# Designing an antibody Fv against a DUF503 domain-containing protein

Target, a DUF503 domain-containing protein from an Acidobacteriota bacterium: MCVVEIHLIGSHSLKEKRRVLRRLKDQIRAKFNIAVAEIDHQDLWQRATLGMVSISSSREPLEACFSKVRAILEREIPGDLASFHVEFLS

Starting Fv, numbered sequentially along each chain: VH: EVQLVESGGGLVQPGGSLRLSCAASGFSSKDLDLHWVRQAPGKGLEWVAYIIGYSGDAYYADSVKGRFTISADTSKNTAYLQMNSLRAEDTAVYYCARLEYLPTDDDEGGLYFAYWGQGTLVTVSS VL: DIQMTQSPSSLSASVGDRVTITCRASQSIDEDLAWYQQKPGKAPKLLIYSADNLLSGVPSRFSGSRSGTDFTLTISSLQPEDFATYYCQQADELPYTFGQGTKVEIK

Here is the predicted structure of the unmutated complex.
Amino acid sequence: MCVVEIHLIGSHSLKEKRRVLRRLKDQIRAKFNIAVAEIDHQDLWQRATLGMVSISSSREPLEACFSKVRAILEREIPGDLASFHVEFLS
Amino acid sequence: EVQLVESGGGLVQPGGSLRLSCAASGFSSKDLDLHWVRQAPGKGLEWVAYIIGYSGDAYYADSVKGRFTISADTSKNTAYLQMNSLRAEDTAVYYCARLEYLPTDDDEGGLYFAYWGQGTLVTVSS
Amino acid sequence: DIQMTQSPSSLSASVGDRVTITCRASQSIDEDLAWYQQKPGKAPKLLIYSADNLLSGVPSRFSGSRSGTDFTLTISSLQPEDFATYYCQQADELPYTFGQGTKVEIK
């Protein structure tokens, strides 16, 4: 499970935030077998919390997957990634 | 539960100043994002100002730009509306309000004023 | 700025009547419209959001609809507690703007 905090200080409307988040979610879903959703701060123009989950028979594929997800986020929203937390549940 | 309590209203002369407060409670870790909406006696509703507590970004109606300043003190969960150069047309009940995210069947919800304070009356008269 | 033109400005009705209030936006606002009820001396109360969604706890006699930039609030059978002033509000962009209100009075 991965929880990501995003601070979009350049966002000036809910619609602008949604456009950014939809682009990110679409990119992640296109490249990985990951369920992704906004799980908190839907009422805020400049903050979002994304939750992501994936399942594998071992830990290493999950670590590689979320490392690539982090790289996408750092490229697509440079400076806006406030935290990136990964938890493995067995 | 969310509660919003306005204070600071009163009688003031034209050209005077007044500072309104909105104390918020019942939403803990969320940013202090608050709006002011006013209603002149016997009239409709007019949006006035909005503060994003995280960034300090502020937005104003054209009728109050340059005269009113919205600010937030997150340590006190309180927003302020500093009103300068007051005019007779600023006479109104001032409501503090907060948006709530309300979903639809399509997961494309929106933000709507679900939380309002009781209002505080500002009277600008000589 | 988006202008919201609300009609009628007032109406008189009896308990049990069907009441219709309309609101027109000066430009497209998609479904980003809310309806509020306000009683004298009280803050507005949200009834309907996203044009036709009832807020939890609002009686089912209230309904909303949209046709392009025309929006309608309907009260199917007016009750004594429904005598109030009603406002539409566009929630599409700042500055948020309200209709001028419709006062529903006892006939």
């Amino acid at each position: 499970m991965c929880v990501v905090e995003i601070h979009l200080i350049g966002s000036h409307s809910l619609k602008e935030k949604r456009r950014v988040l939809r682009r990110l979610k679409d990119q992640i879903r296109a490249k990985f077998n990951i369920a992704v959703a906004e799980i908190d701060h839907q009422d805020l123009w400049q903050r979002a919390t994304l939750g992501m989950v994936s399942i594998s028979s071992s830990r290493e594929p999950l670590e590689a997957c979320f490392s690539k997800v982090r790289a996408i986020l750092e490229r697509e929203i440079p400076g806006d990634l406030a935290s990136f937390h990964v938890e493995f549940l067995s | 539960e969310v509660q919003l309590v306005e204070s600071g209203g009163g009688l003031v002369q034209p050209g005077g100043s007044l500072r309104l407060s909105c104390a918020a409670s019942g939403f803990s870790s969320k940013d202090l994002d608050l709006h002011w909406v006013r209603q002149a006696p016997g009239k409709g509703l007019e949006w006035v100002a909005y503060i994003i507590g995280y960034s300090g970004d502020a937005y104003y109606a054209d009728s109050v730009k340059g005269r009113f300043t919205i600010s937030a003190d997150t340590s006190k969960n309180t927003a302020y509306l500093q009103m300068n150069s007051l005019r007779a047309e600023d006479t109104a009940v001032y409501y503090c309000a907060r948006l709530e995210y309300l979903p639809t069947d399509d997961d494309e919800g929106g933000l709507y004023f679900a939380y309002w304070g009781q209002g505080t009356l500002v009277t600008v008269s000589s | 700025d988006i202008q919201m033109t609300q009609s009628p400005s007032s109406l008189s009705a009896s308990v049990g009547d069907r009441v219709t209030i309309t609101c027109r936006a000066s430009q497209s606002i998609d479904e980003d419209l809310a309806w509020y009820q306000q009683k004298p001396g009280k803050a507005p109360k949200l009834l309907i959001y996203s044009a036709d969604n009832l807020l939890s706890g609002v009686p089912s006699r209230f309904s909303g609809s949209r046709s392009g930039t025309d929006f309608t609030l309907t009260i199917s059978s007016l009750q004594p507690e429904d005598f109030a002033t009603y406002y539409c509000q566009q929630a599409d962009e700042l500055p948020y703007t309200f209709g001028q209100g419709t006062k529903v009075e006892i006939k």

All structures and outcomes here are computed predictions, not experimental measurements.

## Heavy-chain Y54L

Adding Y54L in CDR-H2 should make binding tighter. The starting design has no reliable pose, so the tyrosine's contacts are unknown. Leucine rests against target H7, I9 and Q46, where a compact, nonpolar side chain may fit more easily than an aromatic ring. This candidate becomes the current lead.

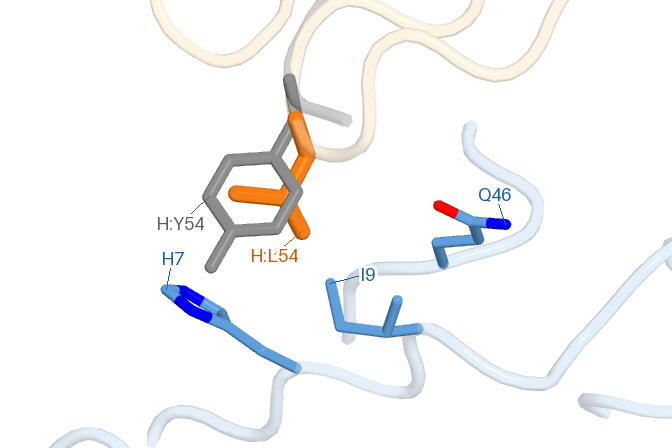
Heavy-chain Y54L, with the old side chain in gray, the new one in orange, and target H7, I9 and Q46 in blue. The close-ups each come from a single predicted structure, whose polar contacts are dashed; the text goes by what most predictions agree on, which may be fewer bonds.

## Heavy-chain G109Y

Predicted binding improves after G109Y in CDR-H3. Glycine offers only a backbone hydrogen bond to target R18. Tyrosine keeps it, packs against target L14, E38 and Q42, and hydrogen-bonds to E38 and the Q42 backbone. Its ring and hydroxyl appear to suit this mixed nonpolar and polar surface, although heavy-chain Y101 loses contact with target D43. The mutation is carried forward.

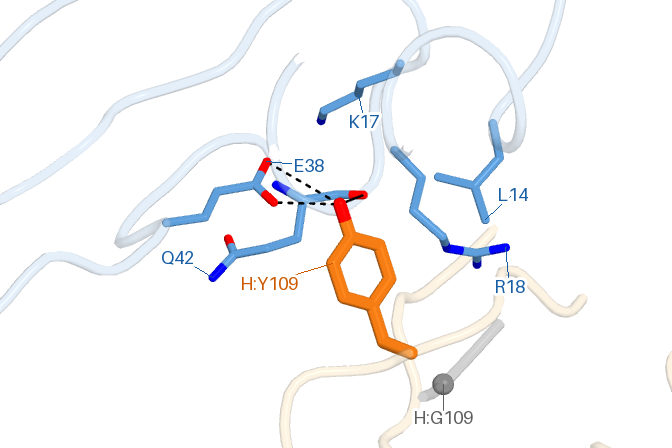
Heavy-chain G109Y with target L14, K17, R18, E38 and Q42.

## Heavy-chain L111I

With L111I in CDR-H3, affinity will probably decrease. Both side chains lie against target L14 and D43, but nearby heavy-chain Y109 loses its hydrogen bond to the target Q42 backbone while gaining packing against target R18. Isoleucine branches closer to the backbone, which may disturb the loop. The current lead keeps L111.

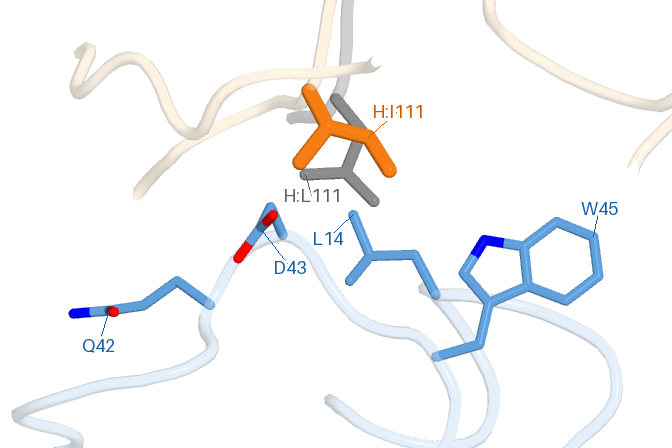
Heavy-chain L111I with target L14, Q42, D43 and W45.

## Heavy-chain Y101V

When Y101V is applied in CDR-H3, binding should weaken greatly. Tyrosine packs against target Q42, while valine touches both Q42 and D43. Light-chain D30 and D32 gain salt bridges to target K15, but heavy-chain I52 loses contact with target W45. That loss may matter, or the ring may support the loop; the contacts alone do not explain so large a drop. Y101 stays.

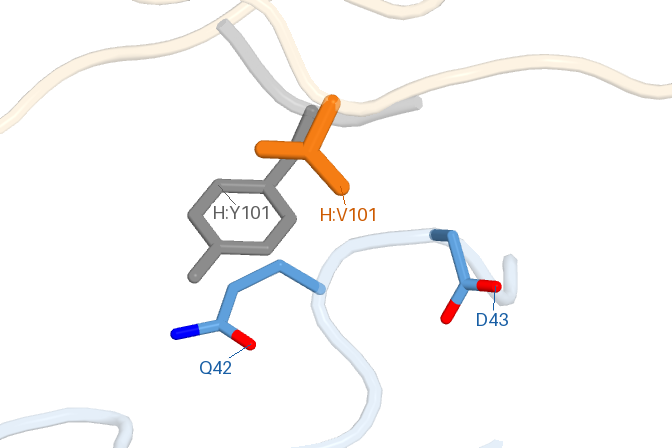
Heavy-chain Y101V with target Q42 and D43.

## Heavy-chain S29R

Should S29R be adopted in CDR-H1, the target is expected to be held more weakly. Serine only grazes target H41 and L44. Arginine packs against H41 and forms salt bridges with target D40 and D43. These look favorable, so the cost may lie in ordering and desolvating a long, charged side chain. S29 is retained.

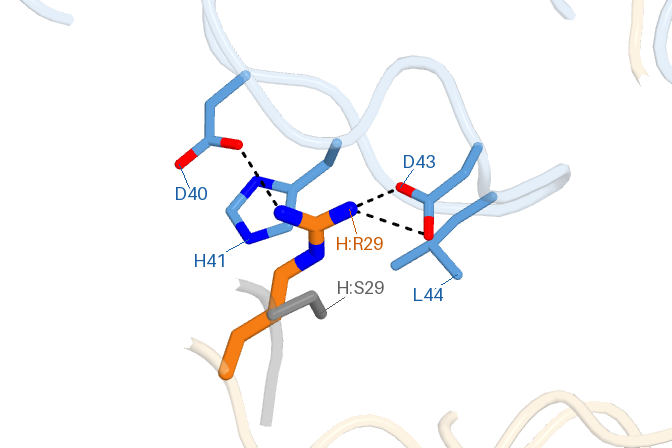
Heavy-chain S29R with target D40, H41, D43 and L44.

## Heavy-chain L102F

Compared with the current lead, L102F in CDR-H3 produces tighter predicted binding. Neither residue makes lasting contact with the target. The only new interaction puts heavy-chain E100 near target D43, a like-charge pairing that cannot account for the gain. An indirect effect on loop shape is possible. F102 joins the current lead.

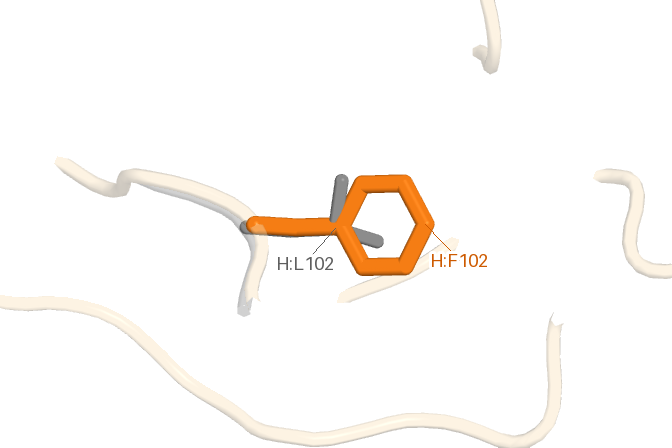
Heavy-chain L102F, with no target residue near enough to draw.

## Heavy-chain Y59I

Adding Y59I in CDR-H2 should leave binding about the same. Tyrosine hydrogen-bonds to target H12 and packs against target W45, whereas isoleucine merely brushes W45. Heavy-chain D57 switches its hydrogen bond from target Q46 to H12, and heavy-chain S55 gains a backbone hydrogen bond to Q46. These shifts may offset the loss. The current lead is unchanged.

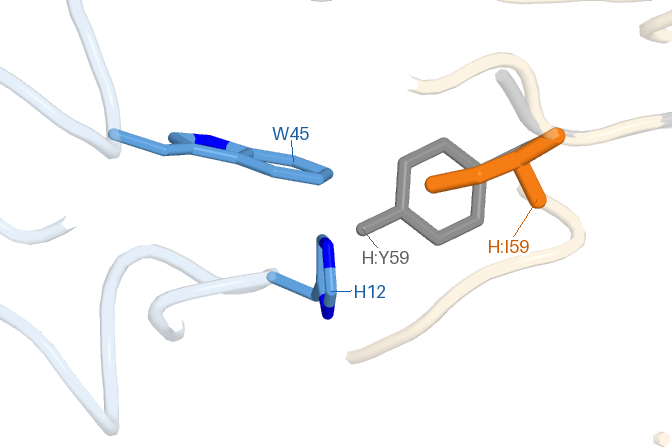
Heavy-chain Y59I with target H12 and W45.

## Heavy-chain K30W

Predicted binding deteriorates after K30W in CDR-H1. Lysine has no persistent target contact. Tryptophan packs against target R47, but heavy-chain L54 loses the contact it has by now made with that residue. The bulky ring may be displacing a better partner. K30 stays.

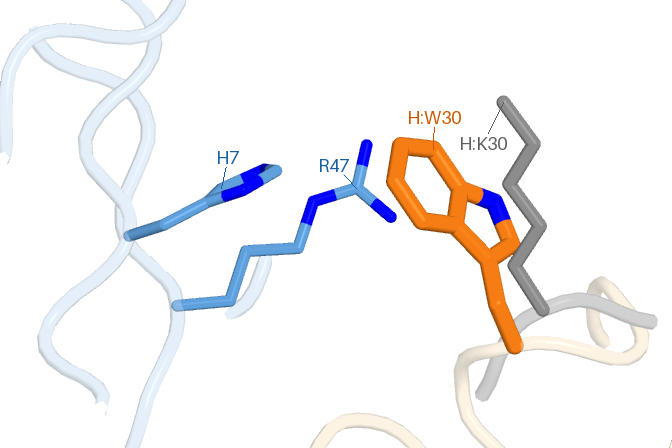
Heavy-chain K30W with target H7 and R47.

## Heavy-chain S55D

With S55D in CDR-H2, affinity will probably fall sharply. Serine sits against target I9 and hydrogen-bonds to target Q46. Aspartate instead pairs with target R47, and the pose shifts. Heavy-chain D31 loses its R47 salt bridge and its packing against target L44, while heavy-chain I52 moves from target W45 to L44. Heavy-chain D33 also approaches the like-charged target D43. The new salt bridge seems a poor trade, and the mutation is dropped.

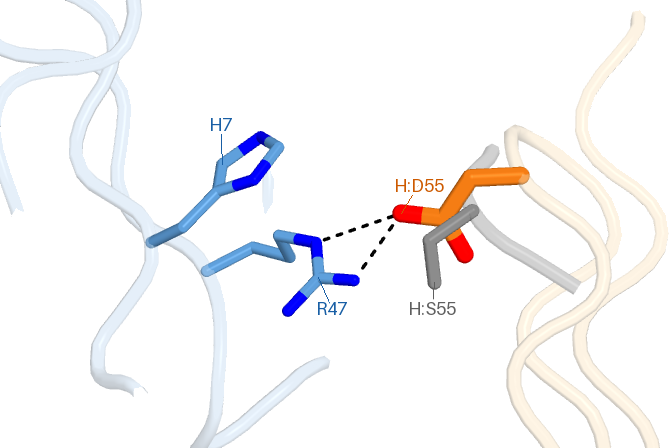
Heavy-chain S55D with target H7 and R47, the previous binder overlaid on the new pose.

## Heavy-chain Y109G

When Y109G is applied, restoring the original CDR-H3 glycine, binding should weaken. The backbone hydrogen bond to target R18 survives, but the side-chain contacts with target L14, E38 and Q42 vanish. Heavy-chain D107 also loses its salt bridges to target K25 and R29, suggesting that the tyrosine helps position the surrounding loop. Y109 is retained.

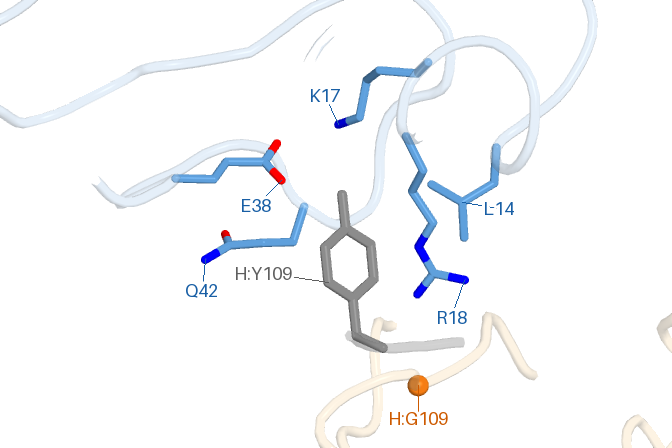
Heavy-chain Y109G with target L14, K17, R18, E38 and Q42.

## Heavy-chain R98Q

Should R98Q be adopted in CDR-H3, the target is expected to be held far more weakly. Arginine forms a salt bridge with target D43, while the shorter, neutral glutamine makes no stable target contact. Heavy-chain L54 also loses contact with target R47. The missing charge pair is the likely cause, and R98 stays.

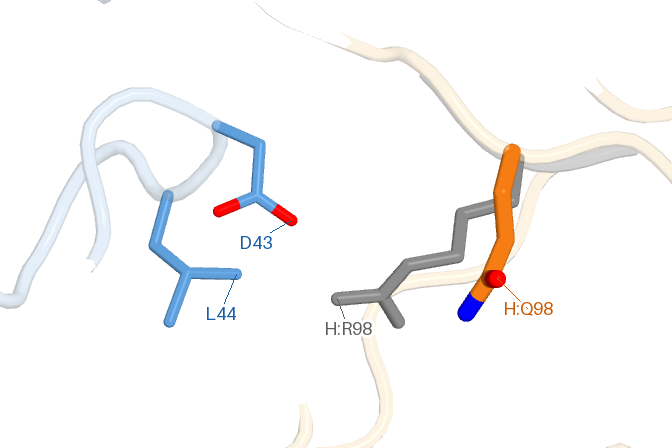
Heavy-chain R98Q with target D43 and L44.

## Heavy-chain R98Y

Compared with the current lead, R98Y produces much looser predicted binding. Tyrosine replaces the salt bridge to target D43 with a hydrogen bond and packing, and heavy-chain L54 again loses target R47. Taken with the glutamine candidate, this suggests that reaching D43 is not enough without a positive charge. The current lead keeps R98.

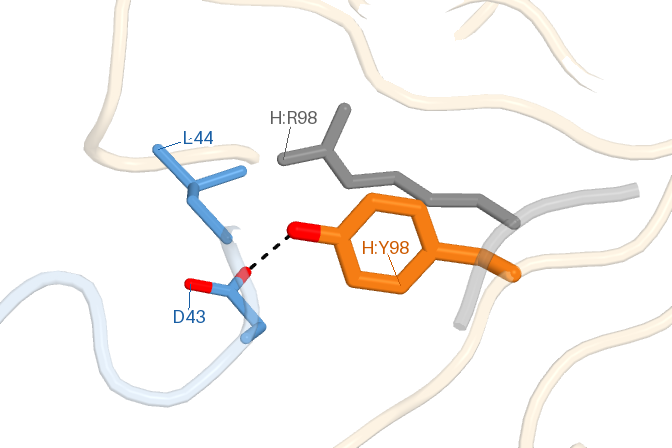
Heavy-chain R98Y with target D43 and L44.

## Heavy-chain S55N

Adding S55N in CDR-H2 should make binding much weaker. Asparagine preserves the hydrogen bond to target Q46 but loses serine's packing against target I9. Heavy-chain D57 lets go of Q46, and heavy-chain L54 of target R47. Since neutral asparagine and charged aspartate both fare badly, size is probably the constraint. S55 stays.

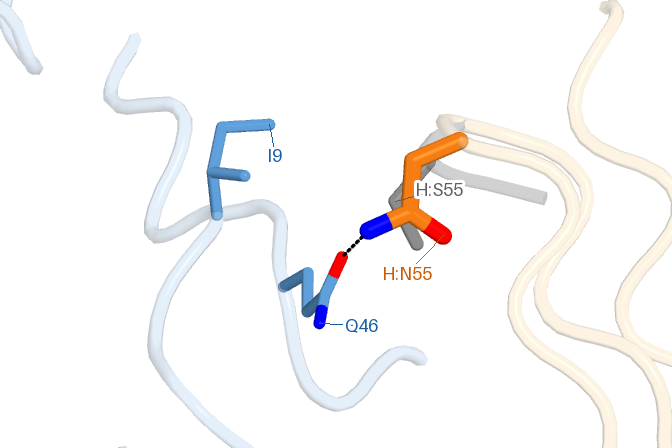
Heavy-chain S55N with target I9 and Q46.

## Heavy-chain L99I

Predicted binding remains comparable after L99I in CDR-H3. Both residues only skim target D43, and no other contacts change. This position appears to tolerate either branching pattern. The current lead keeps L99.

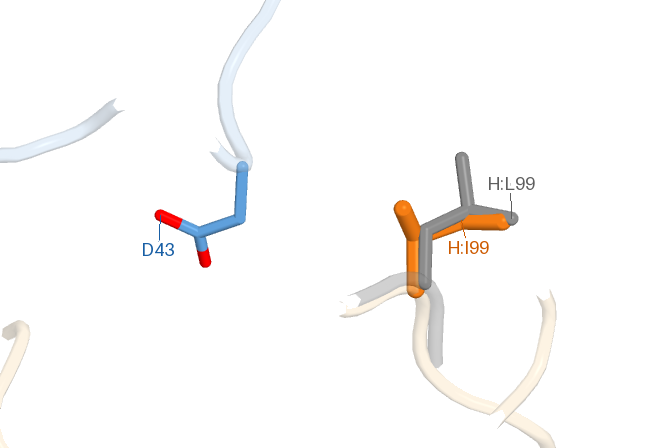
Heavy-chain L99I with target D43.

## Heavy-chain Y59N

With Y59N in CDR-H2, affinity will probably increase. Asparagine gives up tyrosine's contacts with target H12 and W45 and makes no lasting ones itself. Heavy-chain H35 now packs against W45, and heavy-chain D57 trades its hydrogen bond to target Q46 for a hydrogen bond and packing with H12. Isoleucine prompts a similar D57 switch without a gain, so the benefit may come from the added packing that a small polar residue allows. The mutation is kept.

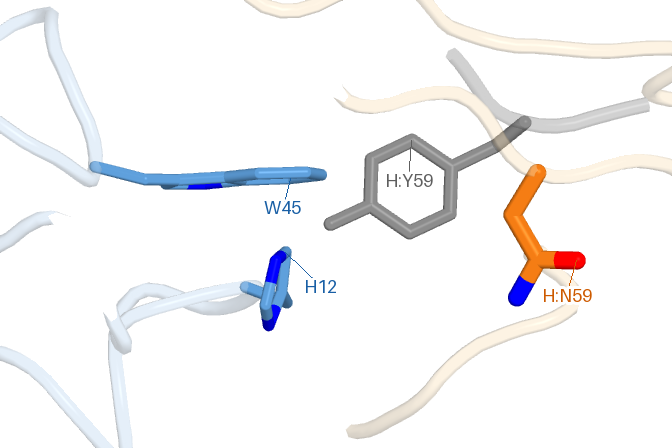
Heavy-chain Y59N with target H12 and W45.

## The final design

The best design combines heavy-chain Y54L, Y59N, L102F and G109Y. It has a confidently modelled interface and is predicted to bind far better than the start.

Final sequence: VH: EVQLVESGGGLVQPGGSLRLSCAASGFSSKDLDLHWVRQAPGKGLEWVAYIIGLSGDANYADSVKGRFTISADTSKNTAYLQMNSLRAEDTAVYYCARLEYFPTDDDEYGLYFAYWGQGTLVTVSS VL: DIQMTQSPSSLSASVGDRVTITCRASQSIDEDLAWYQQKPGKAPKLLIYSADNLLSGVPSRFSGSRSGTDFTLTISSLQPEDFATYYCQQADELPYTFGQGTKVEIK

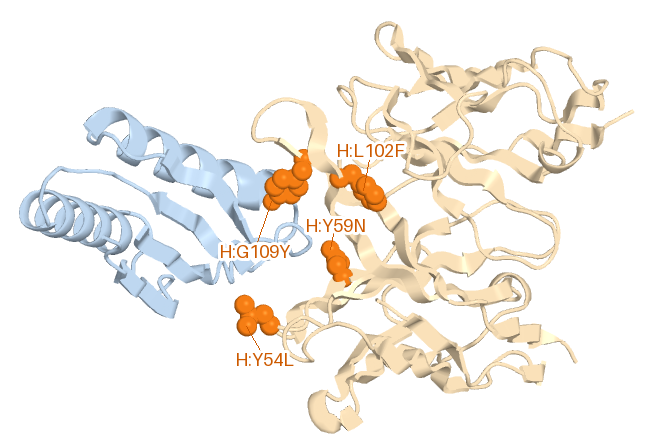
The final complex, with the target in pale blue, the binder in pale orange and the mutated side chains as orange spheres.

## What the target wants from a binder

The predictions favor a positive charge at heavy-chain 98, facing target D43, and aromatic and aliphatic side chains around target W45: heavy-chain H35, Y50, I52 and L99, with light-chain L94 and Y96. Near target I9 and Q46, they favor leucine at heavy-chain 54 and a small serine at 55. CDR-H3 does best with tyrosines at 101 and 109 against target Q42, and leucine at 111 against target L14. Heavy-chain F102 and N59 seem to help indirectly.

Acidic residues meet the target's basic ones, though these pairings are not tested individually. Heavy-chain D107 pairs with target K25 and R29, heavy-chain E108 with target R18 and R22, heavy-chain D31 with target R47, and light-chain D92 with target K15.

The predictions argue against neutralizing heavy-chain 98, enlarging 55, shrinking 101 or 109, using isoleucine at 111, or placing arginine at 29 or tryptophan at 30. Added contacts, even salt bridges, do not by themselves mean tighter predicted binding.